# Side chains at the interface of a minibinder and a thioredoxin domain

The target is a thioredoxin domain-containing protein from Flavobacteriaceae.

Target sequence: MINKVLLLFLGFSLISGEVSDKEVSIENKNSVEILLGEFTQADLEKAPHSRWFTPAYENYKPKKEALKTIKKNIHDYEILMFMGTWCGDSRYEVPKFFKLLDEVNFDRKNLKNIAVNRAKKAPGDLDKEYKIHRVPTIIFMKDGKEVNRFVEYSIESLEEDIAKIVKGKKYTDPYSK

Starting binder sequence: QSPLFDRLEPRDRSAFAAAGLAGLRERLELLSSGPDDGDLTDAEREENRRRREIVDRILAASQ

Here is the predicted structure of the unmutated complex.
């Protein structure tokens, strides 16, 4: 029996800007701490996710030259990010990515974030649509077309990889050939 | 330099390249995600254990 002491769950929907997630509870299903579906940075800034989000965000010091390049070029892009709050690689990279966006004042109307389950499935088969096999995956789009993507881990560093992508330079993620 | 560094998985080696031993330590701490492995296969859980073991040995040897 699932009882929401604080609430349950986990439905999710494709509703814009809204996260349908499970509330933390004590019971025999314990996926209640996983975000599913569309979310915002604020959802990671509160418990339980703030325990890993806040230190990684606060401690990250992006290289200044890369940050300057990102600030100059990123504003023409729409960005779609897939991640898992359960995923160590997502917990490592995603807070840093949000810090980059804060530092350059990226317009969050042009950002969509999708949290996936542990099988890397997204609501509405969005994982199939965008060919998501690993998380985090950050897709950079211009004029409705994918320009490039960051996949799972950096070649140089997060900020240097993103700088190459948004500058329009040749960039190949670790899994693409 | 140690043969252990050659055993790092590419993504863990990437954290070292980006942020040195502090990057390895940070990634190691984030590798475990609590009561969260219901969707992971046994192979994926074993991979995470091996990654953790290698990073732990590097950090210990760096003292």
């Amino acid at each position: 029996m699932i009882n929401k002491v604080l609430l349950l769950f986990l439905g999710f929907s494709l509703i814009s800007g809204e996260v349908s997630d499970k509330e933390v509870s004590i019971e025999n299903k314990n996926s209640v701490e996983i975000l599913l579906g569309e979310f915002t940075q604020a959802d990671l800034e509160k418990a339980p996710h703030s325990r890993w989000f806040t230190p990684a965000y606060e401690n990250y010091k992006p290289k200044k030259e890369a940050l300057k390049t990102i600030k100059k070029n990123i504003h023409d892009y729409e960005i779609l990010m897939f991640m898992g709050t359960w995923c160590g690689d997502s917990r490592y990279e995603v807070p840093k990515f949000f810090k980059l966006l804060d530092e350059v004042n990226f317009d969050r109307k042009n950002l969509k974030n999708i949290a996936v389950n542990r099988a890397k499935k997204a609501p509405g088969d969005l994982d199939k649509e965008y060919k998501i096999h690993r998380v985090p995956t950050i897709i950079f789009m211009k004029d409705g077309k994918e320009v490039n993507r960051f996949v799972e881990y950096s070649i140089e560093s997060l900020e240097e990889d993103i700088a190459k992508i948004v500058k329009g330079k040749k960039y190949t993620d670790p899994y693409s050939k | 330099q140690s043969p252990l560094f050659d055993r790092l998985e590419p993504r863990d080696r990437s954290a070292f390249a980006a942020a040195g031993l502090a990057g390895l330590r940070e990634r190691l701490e984030l590798l475990s995600s609590g009561p969260d492995d219901g969707d992971l296969t046994d192979a994926e859980r074993e991979e995470n254990r091996r990654r953790r073991e290698i990073v732990d040995r590097i950090l210990a040897a760096s003292q």

All structures and outcomes here are a model's predictions, plausible but untested by experiment.

## The binder's loop and surrounding helices

The first variant, A18L+D39E, is predicted to be severely damaging relative to the starting design, which is the reference until a better design replaces it. In the reference, binder Ala18 in helix 2 rests against target Ser157, and binder Asp39, in the loop between helices 3 and 4, lies against target Arg118. With both side chains enlarged, the model cannot place the binder reliably, and this variant alone cannot show which replacement is responsible.

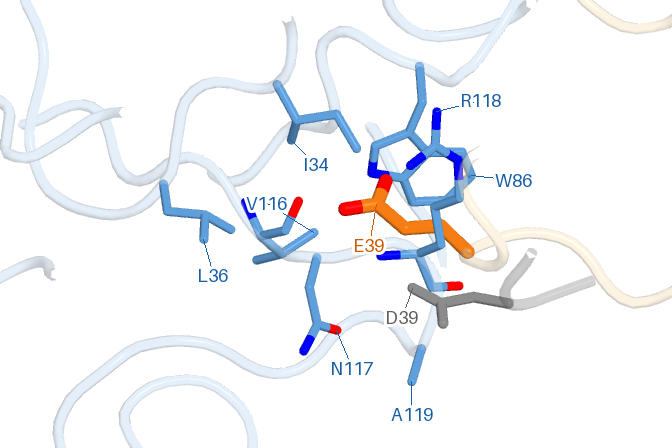
D39E on the reference pose, near target Trp86 and Arg118, with the old side chain gray, the new one orange and target residues blue. Each close-up shows one of several predicted models, with close polar atoms joined by dashes; the description keeps to bonds found in a majority of the models.

With D36E+R51Y, the design is far less likely to bind, by the model. Binder Asp36 in the loop only grazes target Trp86 and Arg118, whereas binder Arg51 in helix 4 forms a salt bridge with target Asp89. The variant has no convincing placement. Losing arginine's positive charge is a plausible cause, but the replacements are not tested separately.

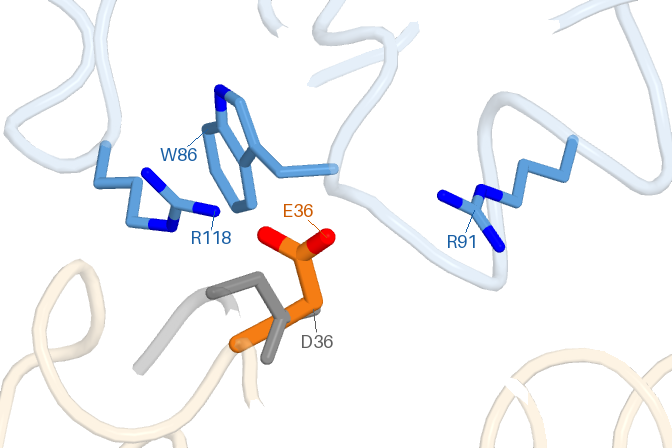
D36E on the reference pose, with target Trp86, Arg91 and Arg118.

G34D+E44D is predicted to be advantageous and becomes the reference. Neither binder position, 34 in the loop or 44 in helix 4, touches the target steadily before or after. Elsewhere, binder Arg27 loses its salt bridge to target Glu93, as does binder Arg51 to target Asp89. The contacts do not explain the gain.

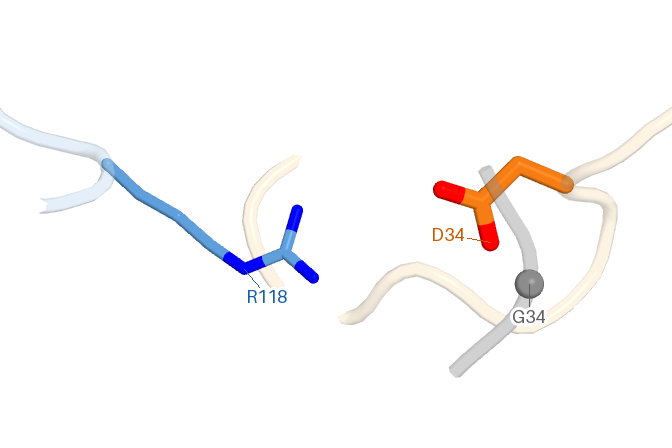
G34D, with target Arg118.

The modelled interface deteriorates with T41D. Neither threonine nor aspartate at this loop position keeps a steady contact with the target. However, binder Asp37 loses a salt bridge to target Arg118, while binder Arg51 regains its pairing with target Asp89. The added charge may act indirectly, by changing how an already acidic loop sits.

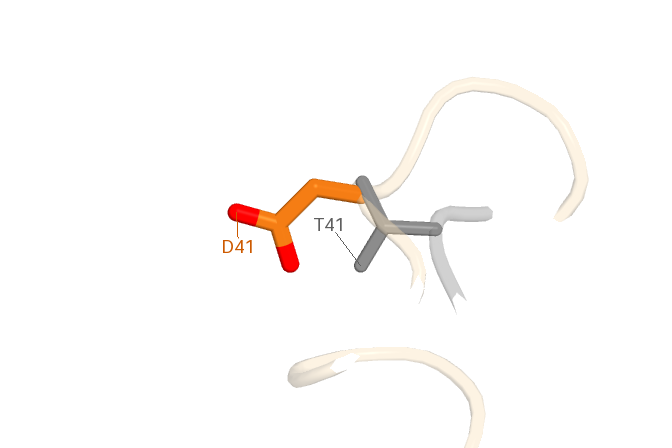
T41D, with no target residue near enough to be drawn.

## Helix 2 at the target's Tyr153 loop

A18L on its own is predicted to be severely damaging. Binder Ala18 fits against target Ser157, but with leucine the model finds no dependable binding mode, which suggests too little room for a large, branched side chain. This replacement could account for the first variant's result, leaving the effect of D39E unknown.

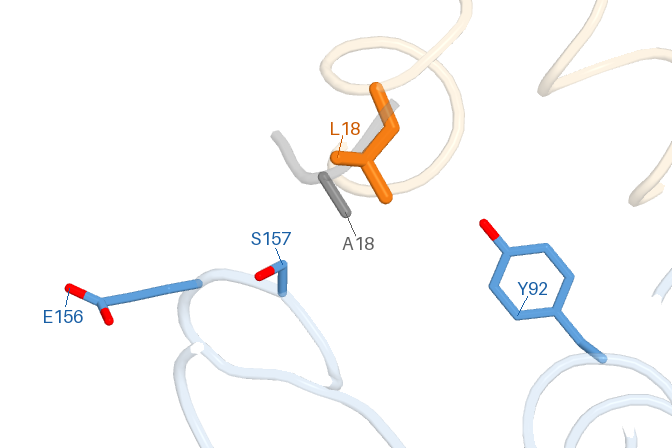
A18L, with target Tyr92, Glu156 and Ser157.

S14A makes binding far less likely, by the model. Binder Ser14 lies against target Tyr153 and hydrogen-bonds to both the backbone and the side chain of target Ser154. Alanine keeps the tyrosine contact but has no hydroxyl, so those bonds vanish. Loops often expose polar backbone groups that need a partner, and the serine appears to anchor helix 2 by supplying one.

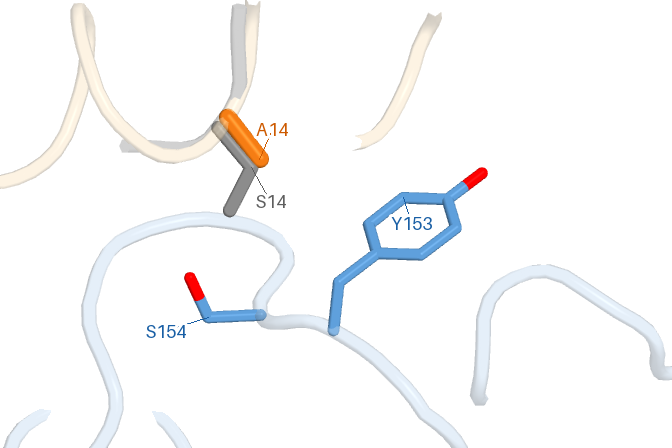
S14A, with target Tyr153 and Ser154.

## The binder's loop at target Trp86 and Arg118

The modelled interface improves with D39A, which is carried into the reference. Binder Asp39 forms a salt bridge with target Arg118, whereas Ala39 hydrogen-bonds to that residue through its own backbone. The binder shifts: its Asp37 switches from target Arg118 to Arg91, its Leu40 meets target Trp86, and its Leu30 reaches target Trp52. Exposed salt bridges are often worth little, and giving this one up may free the loop to find a better fit.

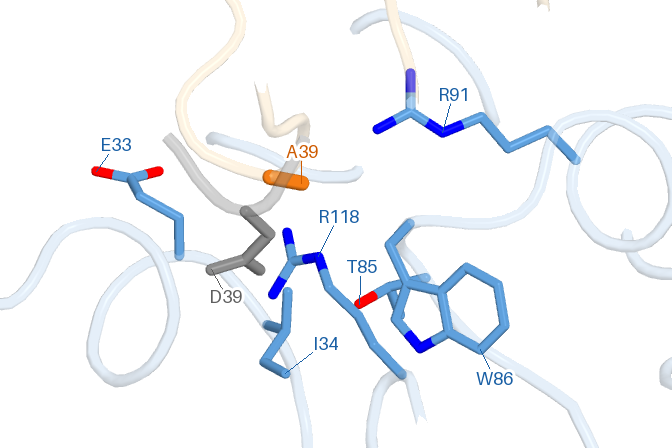
D39A, with the old binder laid onto the new pose, near target Trp86, Arg91 and Arg118.

L40G, at the next loop position, is predicted to be damaging. Binder Leu40 leans on target Trp86, while glycine merely brushes target Arg118. The pose shifts, and although binder Arg11 gains packing against target Glu152, binder Leu30, Asp37 and Thr41 part from target Trp52, Arg91 and Arg118, respectively. Glycine removes hydrophobic surface and makes the backbone more flexible, either of which could unsettle the loop.

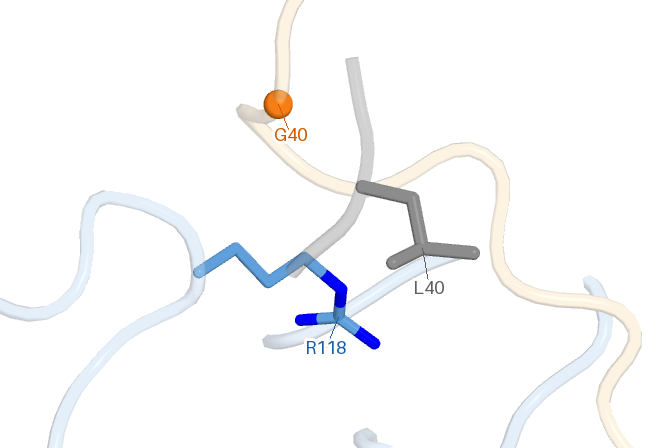
L40G, with the old binder laid onto the new pose, near target Arg118.

## Helix 2 between target Tyr153 and Tyr92

With P10V, the modelled interface deteriorates sharply. Binder Pro10 sits against target Tyr153, and the valine variant cannot be positioned with any certainty. Proline rings stack well on aromatic side chains and also restrict the backbone, so valine, though similar in size, may lack the shape or rigidity needed here.

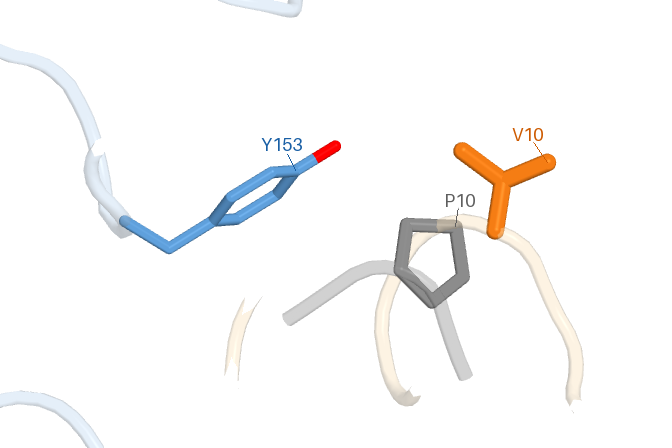
P10V on the reference pose, with target Tyr153.

The R11F variant is less likely to bind, by the model. Binder Arg11 forms salt bridges with target Asp89 and Glu152 and touches Tyr153. Phenylalanine contacts all of these, plus target Tyr92 and Glu93, but cannot balance the acidic charges. Binder Ser14 also loses its hydrogen bonds to target Ser154. Elsewhere, binder Arg27 gains a hydrogen bond to the backbone of target Gly88, and binder Ala39 takes over from Leu40 at target Trp86. Broader packing seems a poor exchange for well-matched polar contacts.

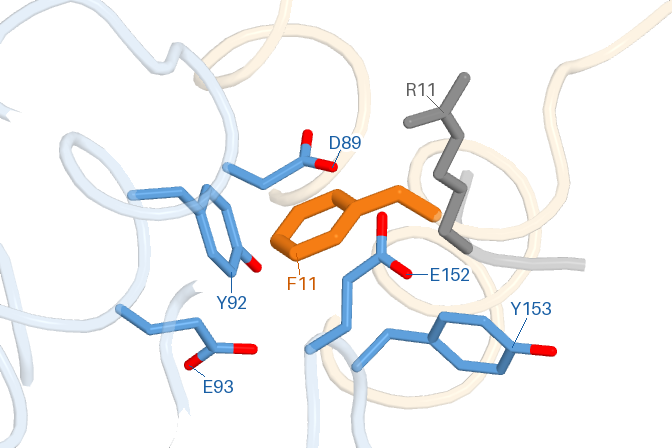
R11F, with target Asp89, Tyr92, Glu93, Glu152 and Tyr153.

A15M is predicted to be strongly damaging. Both alanine and methionine touch target Tyr92, but in the variant binder Ser14 loses its hydrogen bonds to target Ser154, and binder Glu26 loses its salt bridge to target Lys96. The longer side chain probably acts as a wedge, keeping its own contact while pushing others out of reach.

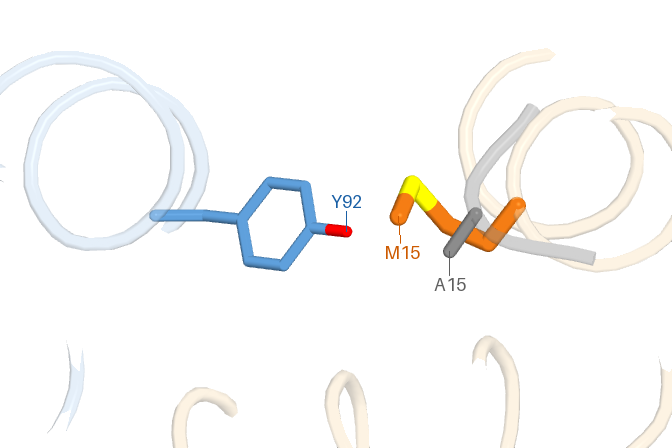
A15M, with target Tyr92.

## Helix 3 and the adjoining loop

With L30A, the modelled interface improves greatly, and this variant becomes the reference. Binder Leu30 in helix 3 contacts target Trp52, Arg91 and Tyr92. Alanine gives up the tryptophan and keeps the others, while the backbone of binder Ala18 gains a hydrogen bond to target Lys63. A smaller side chain may let the binder settle more comfortably against the target helix that carries Arg91 and Tyr92.

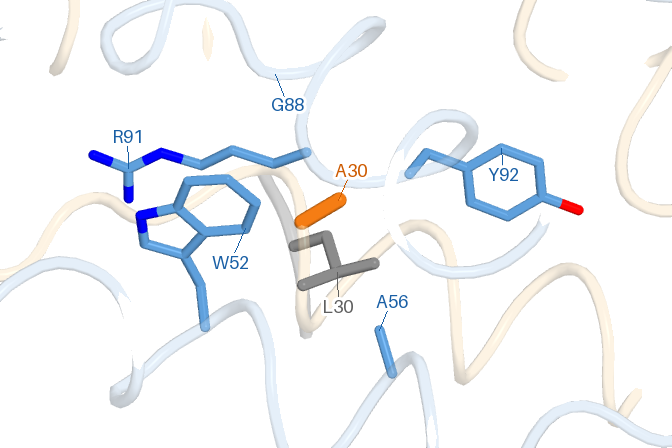
L30A, with target Trp52, Arg91 and Tyr92.

T41D, applied to this reference, is predicted to be tolerated, with no clear change, and is not kept. Binder Thr41 now lies against target Arg118, and aspartate adds a salt bridge to that contact. Meanwhile, binder Glu47 comes close to target Asp89, and their repulsion may cancel the benefit. The contrast with the earlier T41D variant suggests that the effect depends on where the loop sits.

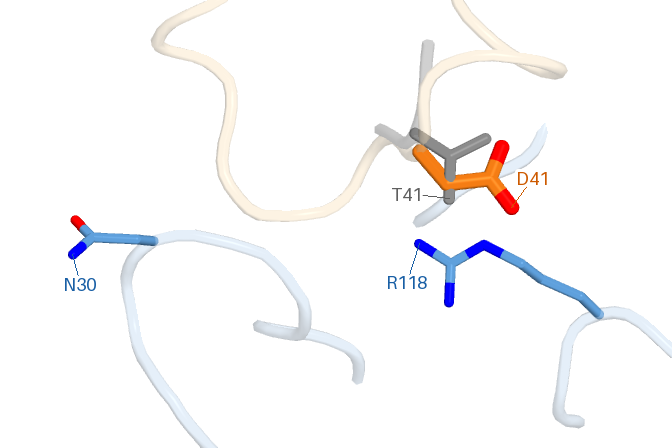
T41D, with target Asn30 and Arg118.

R27M leaves the design about as likely to bind, by the model, and the reference stands. Binder Arg27 in helix 3 pairs with target Asp89 and lies along Tyr92, and methionine preserves only the tyrosine contact. Binder Glu26 also trades its salt bridge to target Lys96 for a hydrogen bond to target Asn59. A long side chain against the ring may matter more here than a positive charge.

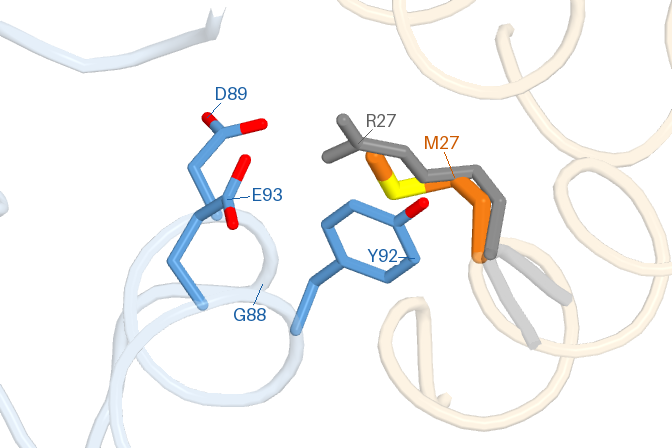
R27M, with target Gly88, Asp89, Tyr92 and Glu93.

P35D is predicted to be severely damaging. Neither residue at this loop position touches the target consistently, yet the pose shifts. Binder Ala18 loses its hydrogen bond to target Lys63 and binder Thr41 leaves target Arg118, although binder Arg11 gains packing against target Glu152. Proline may hold the loop in a useful shape, or another negative charge may distort it.

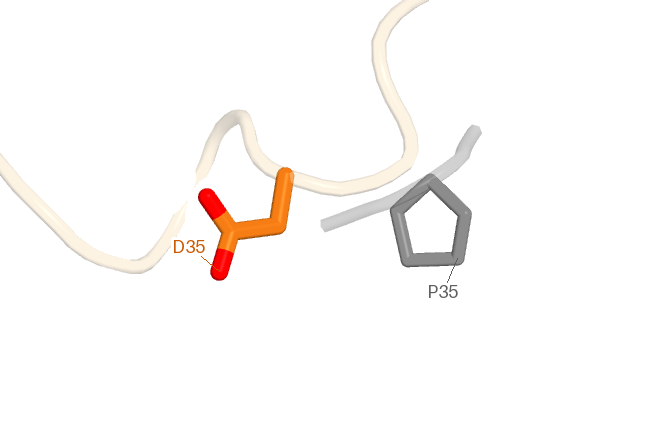
P35D, with the old binder laid onto the new pose and no target residue near enough to be drawn.

The modelled interface deteriorates drastically with E26M+R27D. In the reference, binder Glu26 and Arg27 both touch target Tyr92 and form salt bridges with target Lys96 and Asp89, respectively. The variant yields no trustworthy pose. Since R27M is tolerated despite losing those bridges, repulsion between binder Asp27 and target Asp89, or poorer packing on the tyrosine, is a likelier cause, though E26M may also contribute.

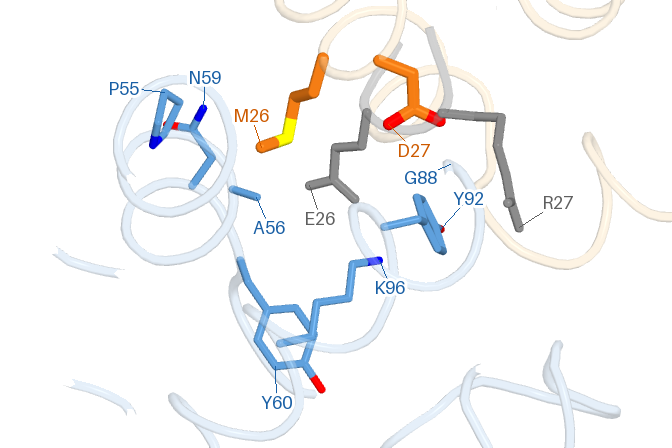
E26M+R27D on the reference pose, with target Asn59, Gly88, Tyr92 and Lys96.

## The interface as a whole

The best design carries L30A+G34D+D39A+E44D and is far more likely to bind than the starting design, by the model, with a confidently predicted interface.

Final binder sequence: QSPLFDRLEPRDRSAFAAAGLAGLRERLEALSSDPDDGALTDADREENRRRREIVDRILAASQ

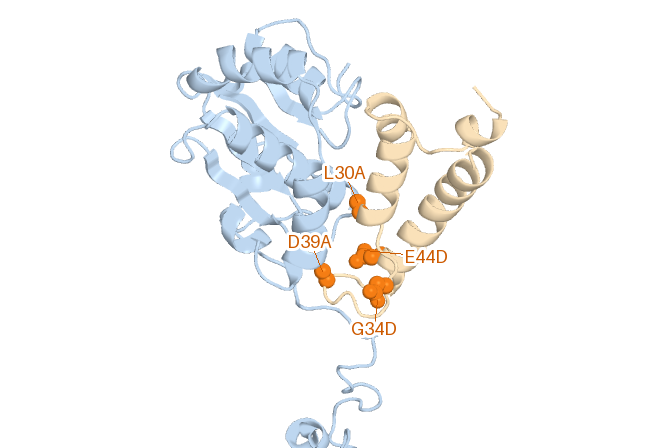
The final complex, with the target pale blue, the binder pale orange and side chains that differ from the start as orange spheres.

The predictions favor a binder whose helix 2 presents Pro10 to target Tyr153, the positive charge of Arg11 to target Asp89 and Glu152, and the hydroxyl of Ser14 to target Ser154. They favor alanine at binder positions 15, 18 and 30, where the fit against target Tyr92 or Ser157 appears tight. Binder Glu26 and Arg27 add long side chains around target Tyr92, and methionine serves about as well at position 27.

In the binder's loop, the predictions favor hydrophobic Leu40 against target Trp86, alanine over aspartate at position 39, and proline at position 35. The final model also pairs binder Asp37, Asp44 and Arg51 with target Arg91, Arg118 and Asp89, respectively, though no variant isolates their value.

By these predictions, the things to avoid in the binder are bulk at positions 15, 18 and 30, loss of the polar groups at 11 and 14, replacement of Pro10 or Pro35, glycine at 40 and, more tentatively, a negative charge at 27.